The target is a DUF4178 domain-containing protein: MKGEEIIGSCIGKPLYGGKIQSFVLNGELIDKINVTFLKFDKWIRIVSTDEITTVEHEDNSFDKINSYGDDEFFYPIEKIEIDFSDFKKYKGKELLKWKELVWKNDNKMSFGINLYFENDLNLIIHNETIPDNNNKYIFENNLPKDLIEK

The starting binder is a nanobody, numbered sequentially along its chain: QVQLQESGGGLVAAGGSLRLSCAASGNTSSIRITGWYRQAPGKERELVASISSRGLIYYADSVKGRFTISRDNAKNTVYLAMASLKPEDTAVYYCAARVRLDILGFYNGNPRKDYWGQGTQVTVSS

Structure prediction before any mutation:
Amino acid sequence: MKGEEIIGSCIGKPLYGGKIQSFVLNGELIDKINVTFLKFDKWIRIVSTDEITTVEHEDNSFDKINSYGDDEFFYPIEKIEIDFSDFKKYKGKELLKWKELVWKNDNKMSFGINLYFENDLNLIIHNETIPDNNNKYIFENNLPKDLIEK
Amino acid sequence: QVQLQESGGGLVAAGGSLRLSCAASGNTSSIRITGWYRQAPGKERELVASISSRGLIYYADSVKGRFTISRDNAKNTVYLAMASLKPEDTAVYYCAARVRLDILGFYNGNPRKDYWGQGTQVTVSS
């Protein structure tokens, strides 16, 4: 996983909010959860795709609408709780630890992250491993099939 | 742009073997996953097997132990070796490639697009 130091710096800090960037191609929604943004003391972004999970700092530039070629490519950004109301439970909860989610048969293949919060709350951000490359949320400590914690 | 050409389908007796080929052309370096799907009449298209660019292989439970997916990078070709064929394997088999779409880089979460071949018929007689 890339960005272990960045997610590690969030331990002990409360989660203030989150946003999703989606991807739309020619008016068709392709990826609902293309990028996840989480706000602790600062914003981070989390992406799981191509068997890699990456956490990076986000400099508050994600509110821009990006388009190309007569709006063929569109990247709308919305608050997570608009479409995922379970996310509301996590606001104000401190991050306690995290675990990378890897393929059971090859731990170099990363498909997400499990975030452990206060009050036994878990937020799993994972790639649907096969055949889709879409990210999904699980709002409990219930690992996707064929993934293990590393 | 990626173009996919399937070959190797046909009629075979139960218990027999076939090998399907999926030759890719165009921007093949952007392919991240190649998969074989099948669709029998009146049924939904289902994933049979896939191989990722990093070597992750998946098989549907219905074909495990009978089918083998492999890749020849020099030929840009993915194969599906089918053994111990059953009448239930009768379907149109499609090759699909998932391509990384890296057109806009500002908040690029690696969006993707799938390309499909035209399909090849496999018929297993009793």

All structures and outcomes here come from computation, and none has been measured experimentally.

What would you expect from R112M, given that the binder's CDR3 Arg112 forms a salt bridge with target Asp31, rests against Asn133 and hydrogen-bonds to Asn134? Expect roughly unchanged binding, so the parent sequence stays. Methionine only grazes that area, and binder Leu101 loses contact with target Phe73, suggesting that these interactions are dispensable.

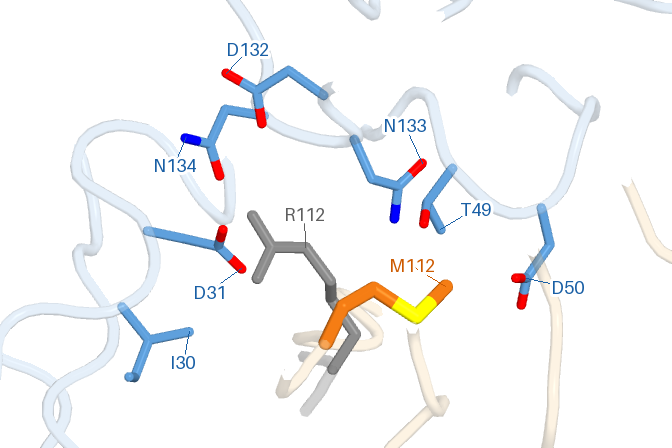
R112M near target Asp31, Asn133 and Asn134, with the old side chain gray, the new one orange and target residues blue. Only one of the repeated predictions is pictured each time, with dashes for its possible hydrogen bonds; the description keeps to bonds found in a majority of the models.

In the binder's CDR2, Arg54 lies against target Glu51 and Ile52. Is the effect of R54F on affinity enhancing, neutral or detrimental? Detrimental, by prediction. No reliable bound arrangement emerges, perhaps because an aromatic ring cannot replace a positive charge beside glutamate.

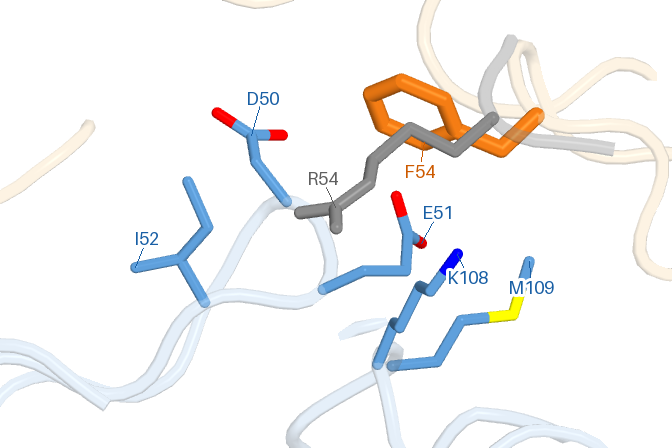
R54F beside target Glu51, Ile52 and Met109.

Binder Arg98, in CDR3, hydrogen-bonds to the backbone of target Pro131 and Asp132 and pairs with the latter's charge, while binder Arg100 brushes target Asp50. Does R98L+R100N reduce binding? Yes, it is predicted to. The binder's placement becomes uncertain. Removing positive charges near these aspartates may be responsible, though neither change is isolated.

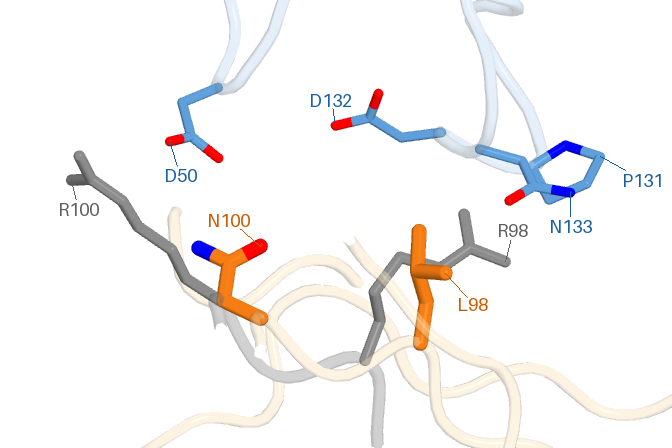
R98L+R100N with target Asp50, Pro131 and Asp132.

The binder's CDR3 Tyr107 contacts target Phe37 and hydrogen-bonds to Glu58, and its Arg112 still reaches target Asp31, Asn133 and Asn134. Where does Y107N+R112K belong: stronger binder, weaker binder or no change? Stronger binder, as modelled, and this design becomes the parent sequence. Asn107 has no lasting partner and Lys112 keeps only target Asn133, so the contacts do not explain the gain.

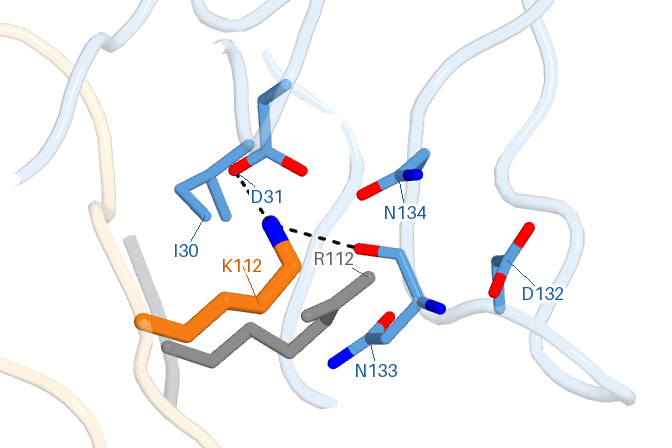
R112K near target Asp31, Asn133 and Asn134.

What should follow from N108G, where the binder's CDR3 Asn108 hydrogen-bonds through its backbone to target Asn34? Expect about the same binding, and the change is not kept. Glycine skims target Arg45 and Val47, while binder Leu104 gains contact with target Phe73. The asparagine side chain seems to contribute little.

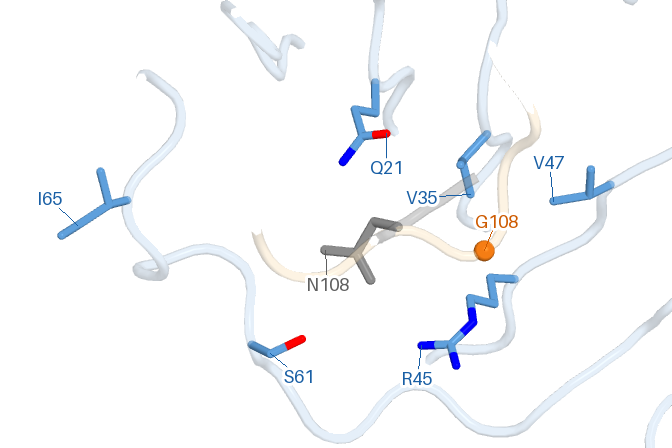
N108G beside target Arg45 and Val47.

Binder Arg54 now hydrogen-bonds to the backbone of target Glu51 and lies against that residue and Met109. Would you class R54L as enhancing, neutral or detrimental? Detrimental to computed affinity. Like phenylalanine, leucine yields no dependable complex, suggesting that hydrophobic bulk cannot stand in for arginine's charge and hydrogen bonding.

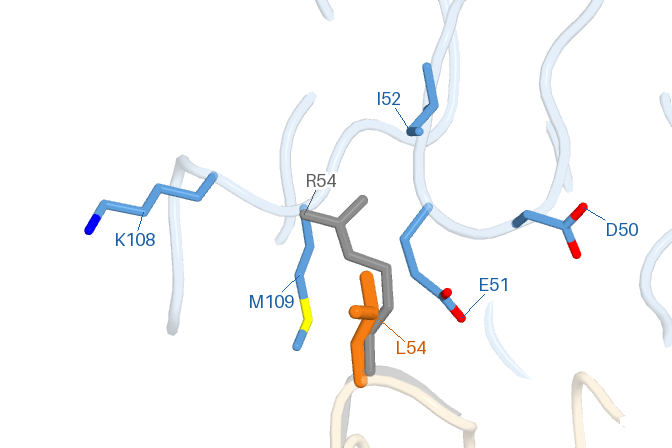
R54L with target Glu51, Lys108 and Met109.

Does N107P+K112P reduce binding, when binder Asn107 has no steady partner and Lys112 touches only target Asn133? Yes, predicted binding falls sharply. No convincing placement is found. Proline restricts the backbone and removes its amide hydrogen, so either change might distort CDR3 even where few contacts are at stake.

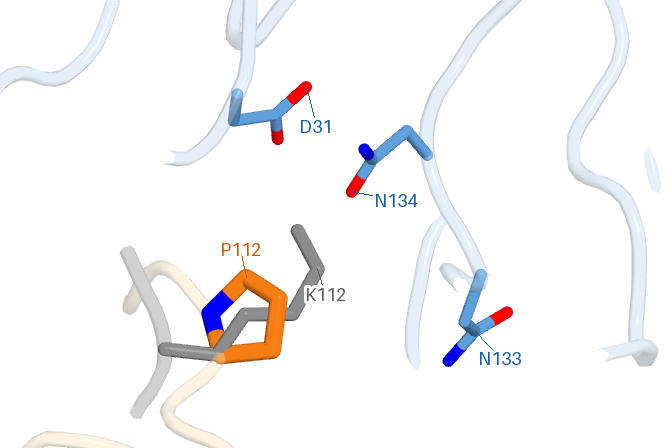
K112P near target Asp31, Asn133 and Asn134.

In CDR3, binder Asn108 bonds through its backbone to target Asn34, and binder Pro111 sits against target Phe23. Does N108T+P111W give a stronger binder, a weaker one or no change? A weaker one, in the prediction. Both contacts survive, Thr108 adds target Tyr75, and binder Asn110 bonds to the backbone of target Asn133. However, framework Leu47 of the binder loses target Ile130. The added bulk may shift the binder, but the contacts give no clear explanation.

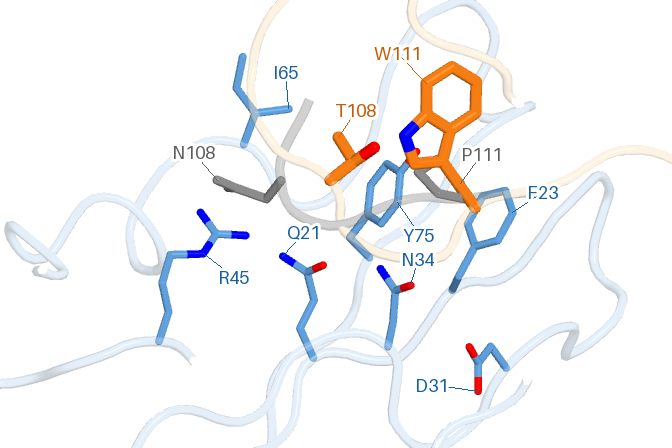
N108T+P111W among target Phe23, Asn34 and Tyr75.

What would you expect from Y58L+N108D, with the binder's CDR2 Tyr58 resting on target Ile130 and its Asn108 backbone bonded to target Asn34? Expect stronger binding, and both changes enter the parent sequence. Leu58 meets target Trp103, and Asp108 forms a salt bridge with target Arg45 despite the like charge of Glu56 nearby. Binder Ile33 and Arg98 also gain contacts with target Thr129. The hydrophobic fit, the charge pair or both could account for the gain.

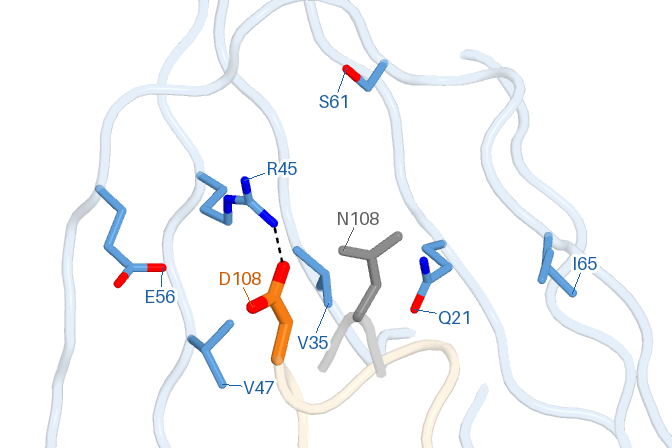
N108D beside target Arg45 and Glu56.

Binder Arg98 now bonds to the backbone of target Thr129 and Pro131 and touches Asp132 and Asn133, while its CDR3 neighbour Ile103 nestles against target Phe73 and Tyr75. Is R98Y+I103W enhancing, neutral or detrimental? Detrimental, as computed. Tyr98 merely leans on target Ile130, Trp103 keeps only target Phe73, and binder Ile33 moves from target Thr129 to Ile130. The missing hydrogen bonds are a plausible cause, though tryptophan may also fit poorly.

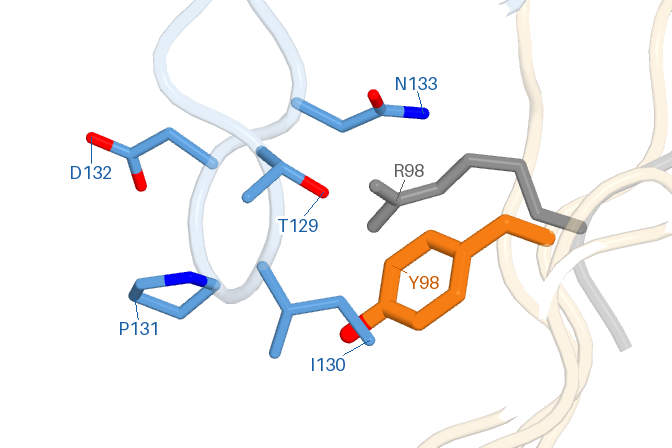
R98Y along target Thr129, Ile130, Pro131 and Asp132.

The binder's CDR3 Gly109 only skirts target Asn34, Val35, Val47 and Thr49. Does G109R reduce binding? Yes, modelled binding drops. Arginine makes new contacts, including a salt bridge with target Asp31 and a hydrogen bond to Asn135. Yet binder Arg98 loses its bond to target Thr129, and binder Asp108 and Asn110 lose their packing against target Arg45 and Thr49, respectively. Making room for a long side chain probably costs more than it returns.

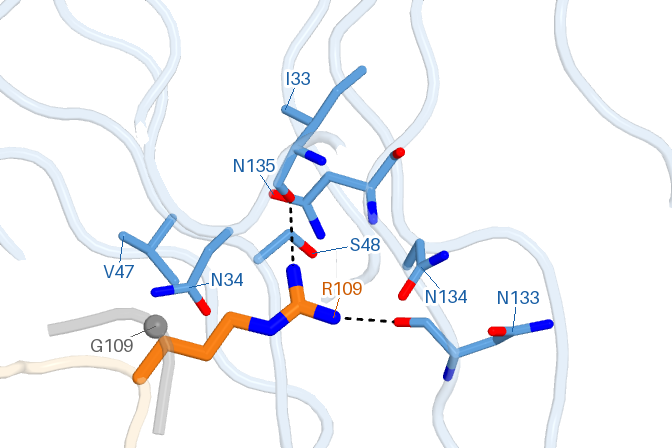
G109R among target Asn34, Val47 and Asn135.

Arg32, in the binder's CDR1, lies against target Asp50 in a salt bridge. Which bin fits R32L: stronger binder, weaker binder or no change? A much weaker binder is predicted. The design finds no well-defined position on the target, suggesting that the charge pair is an anchor that leucine cannot supply.

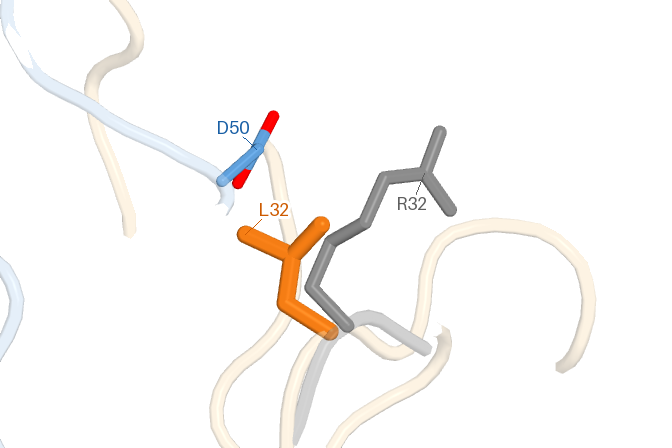
R32L next to target Asp50.

What should happen with R32H+N110S, which alters that same partner of target Asp50 along with the binder's CDR3 Asn110, normally against target Thr49? Expect weaker binding. His32 touches Asp50 without a salt bridge, Ser110 makes only glancing contact, and binder Asp108 loses its bridge to target Arg45. Binder Arg100 now pairs with Asp50, and binder Tyr37 and Leu58 gain contacts, but these apparently do not make up for the losses.

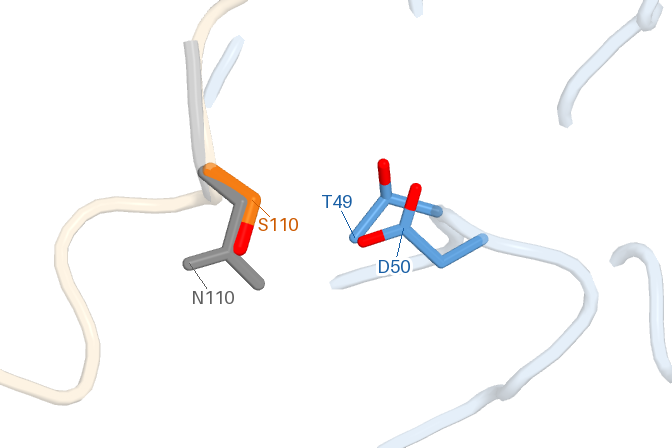
N110S near target Thr49 and Asp50.

The binder's CDR2 Leu56 fits against target Trp103 and Phe111, while its Arg98 bonds to the backbone of target Thr129 and Pro131. How would you classify L56I+R98K: enhancing, neutral or detrimental? Strongly detrimental, by prediction. No trustworthy complex results. Isoleucine branches closer to the backbone and lysine lacks arginine's broad array of hydrogen-bond donors, so either conservative change could spoil a precise fit.

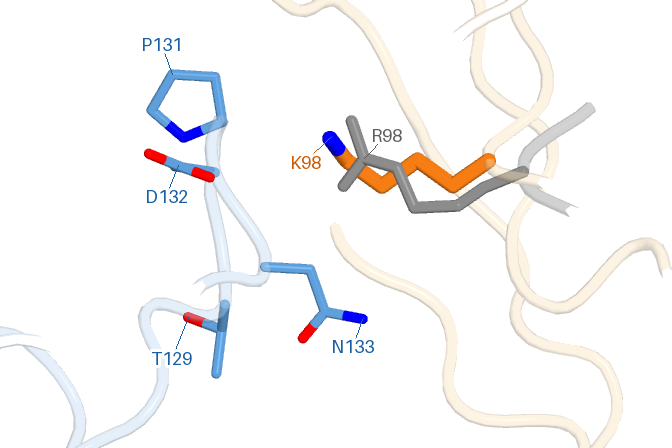
R98K beside target Thr129, Pro131 and Asp132.

Does P111D, replacing the binder proline that rests on target Phe23, reduce binding? No, it increases predicted binding, and this design becomes the parent sequence. Asp111 keeps that contact and hydrogen-bonds to target Asn34 and Tyr75, with its backbone also bonding to Asn34. Binder Arg100, Leu101 and Leu104 gain target Asp50, Phe73 and Tyr68, respectively. These additions probably outweigh the contacts lost at target Thr129 and Arg45.

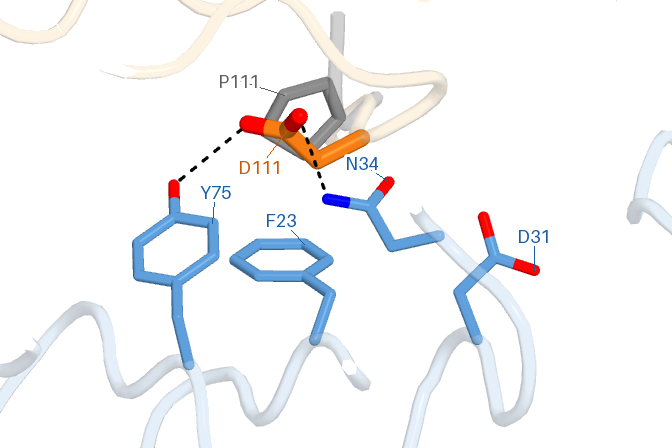
P111D among target Phe23, Asn34 and Tyr75.

With binder Leu56 against target Trp103 and Phe111, and binder Asp111 engaging target Phe23, Asn34 and Tyr75, is L56P+D111E a stronger binder, a weaker one or no different? Far weaker, as modelled. Its position on the target is unresolved. Proline may deform CDR2, or the longer glutamate may overshoot aspartate's partners, and the two effects cannot be separated.

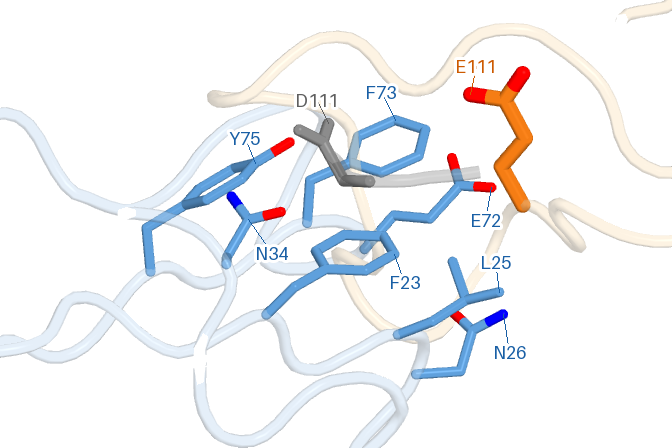
D111E laid onto the earlier design's pose, near target Phe23, Asn34 and Tyr75.

The best design carries Y58L+Y107N+N108D+P111D+R112K and is predicted to bind far better than the start, with a well-defined interface: QVQLQESGGGLVAAGGSLRLSCAASGNTSSIRITGWYRQAPGKERELVASISSRGLILYADSVKGRFTISRDNAKNTVYLAMASLKPEDTAVYYCAARVRLDILGFNDGNDKKDYWGQGTQVTVSS

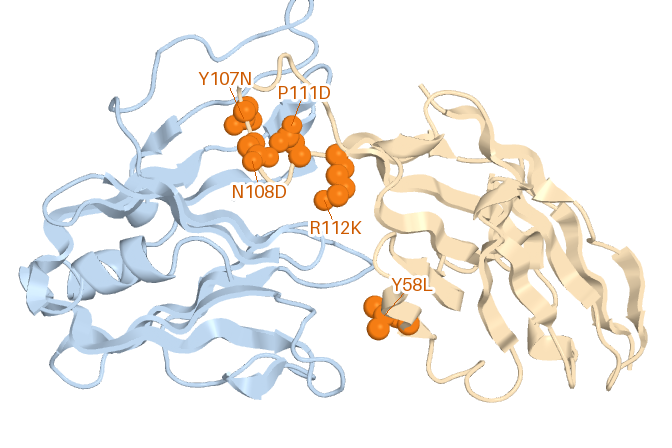
The whole final complex, with the target pale blue, the binder pale orange and side chains that differ from the start as orange spheres.

The predictions favor a binder that meets this target's acidic loops with arginines: Arg32 at target Asp50, Arg54 at target Glu51, and Arg98 along the backbone of target Pro131 and Asp132. Binder Arg100 and Lys112 add further positive charge at Asp50. Aliphatic side chains suit the aromatic patches, with binder Leu56 and Leu58 at target Trp103, and binder Leu101, Ile103 and Leu104 across target Phe23, Tyr68, Phe73 and Tyr75.

Aspartate is favored at binder position 111, where it bonds to target Asn34 and Tyr75 beside the polar network of binder Asn110. It is the only gain traced to a single change. The other retained changes came in pairs, and neither Asn107 nor Asp108 is among the binder's main final contacts.

The predictions disfavor hydrophobic replacements at binder positions 32 and 54, and arginine in place of Gly109. Every design that replaces Arg98 or Leu56, or introduces proline or tryptophan, also fares worse, although each carries a second change that may share the blame.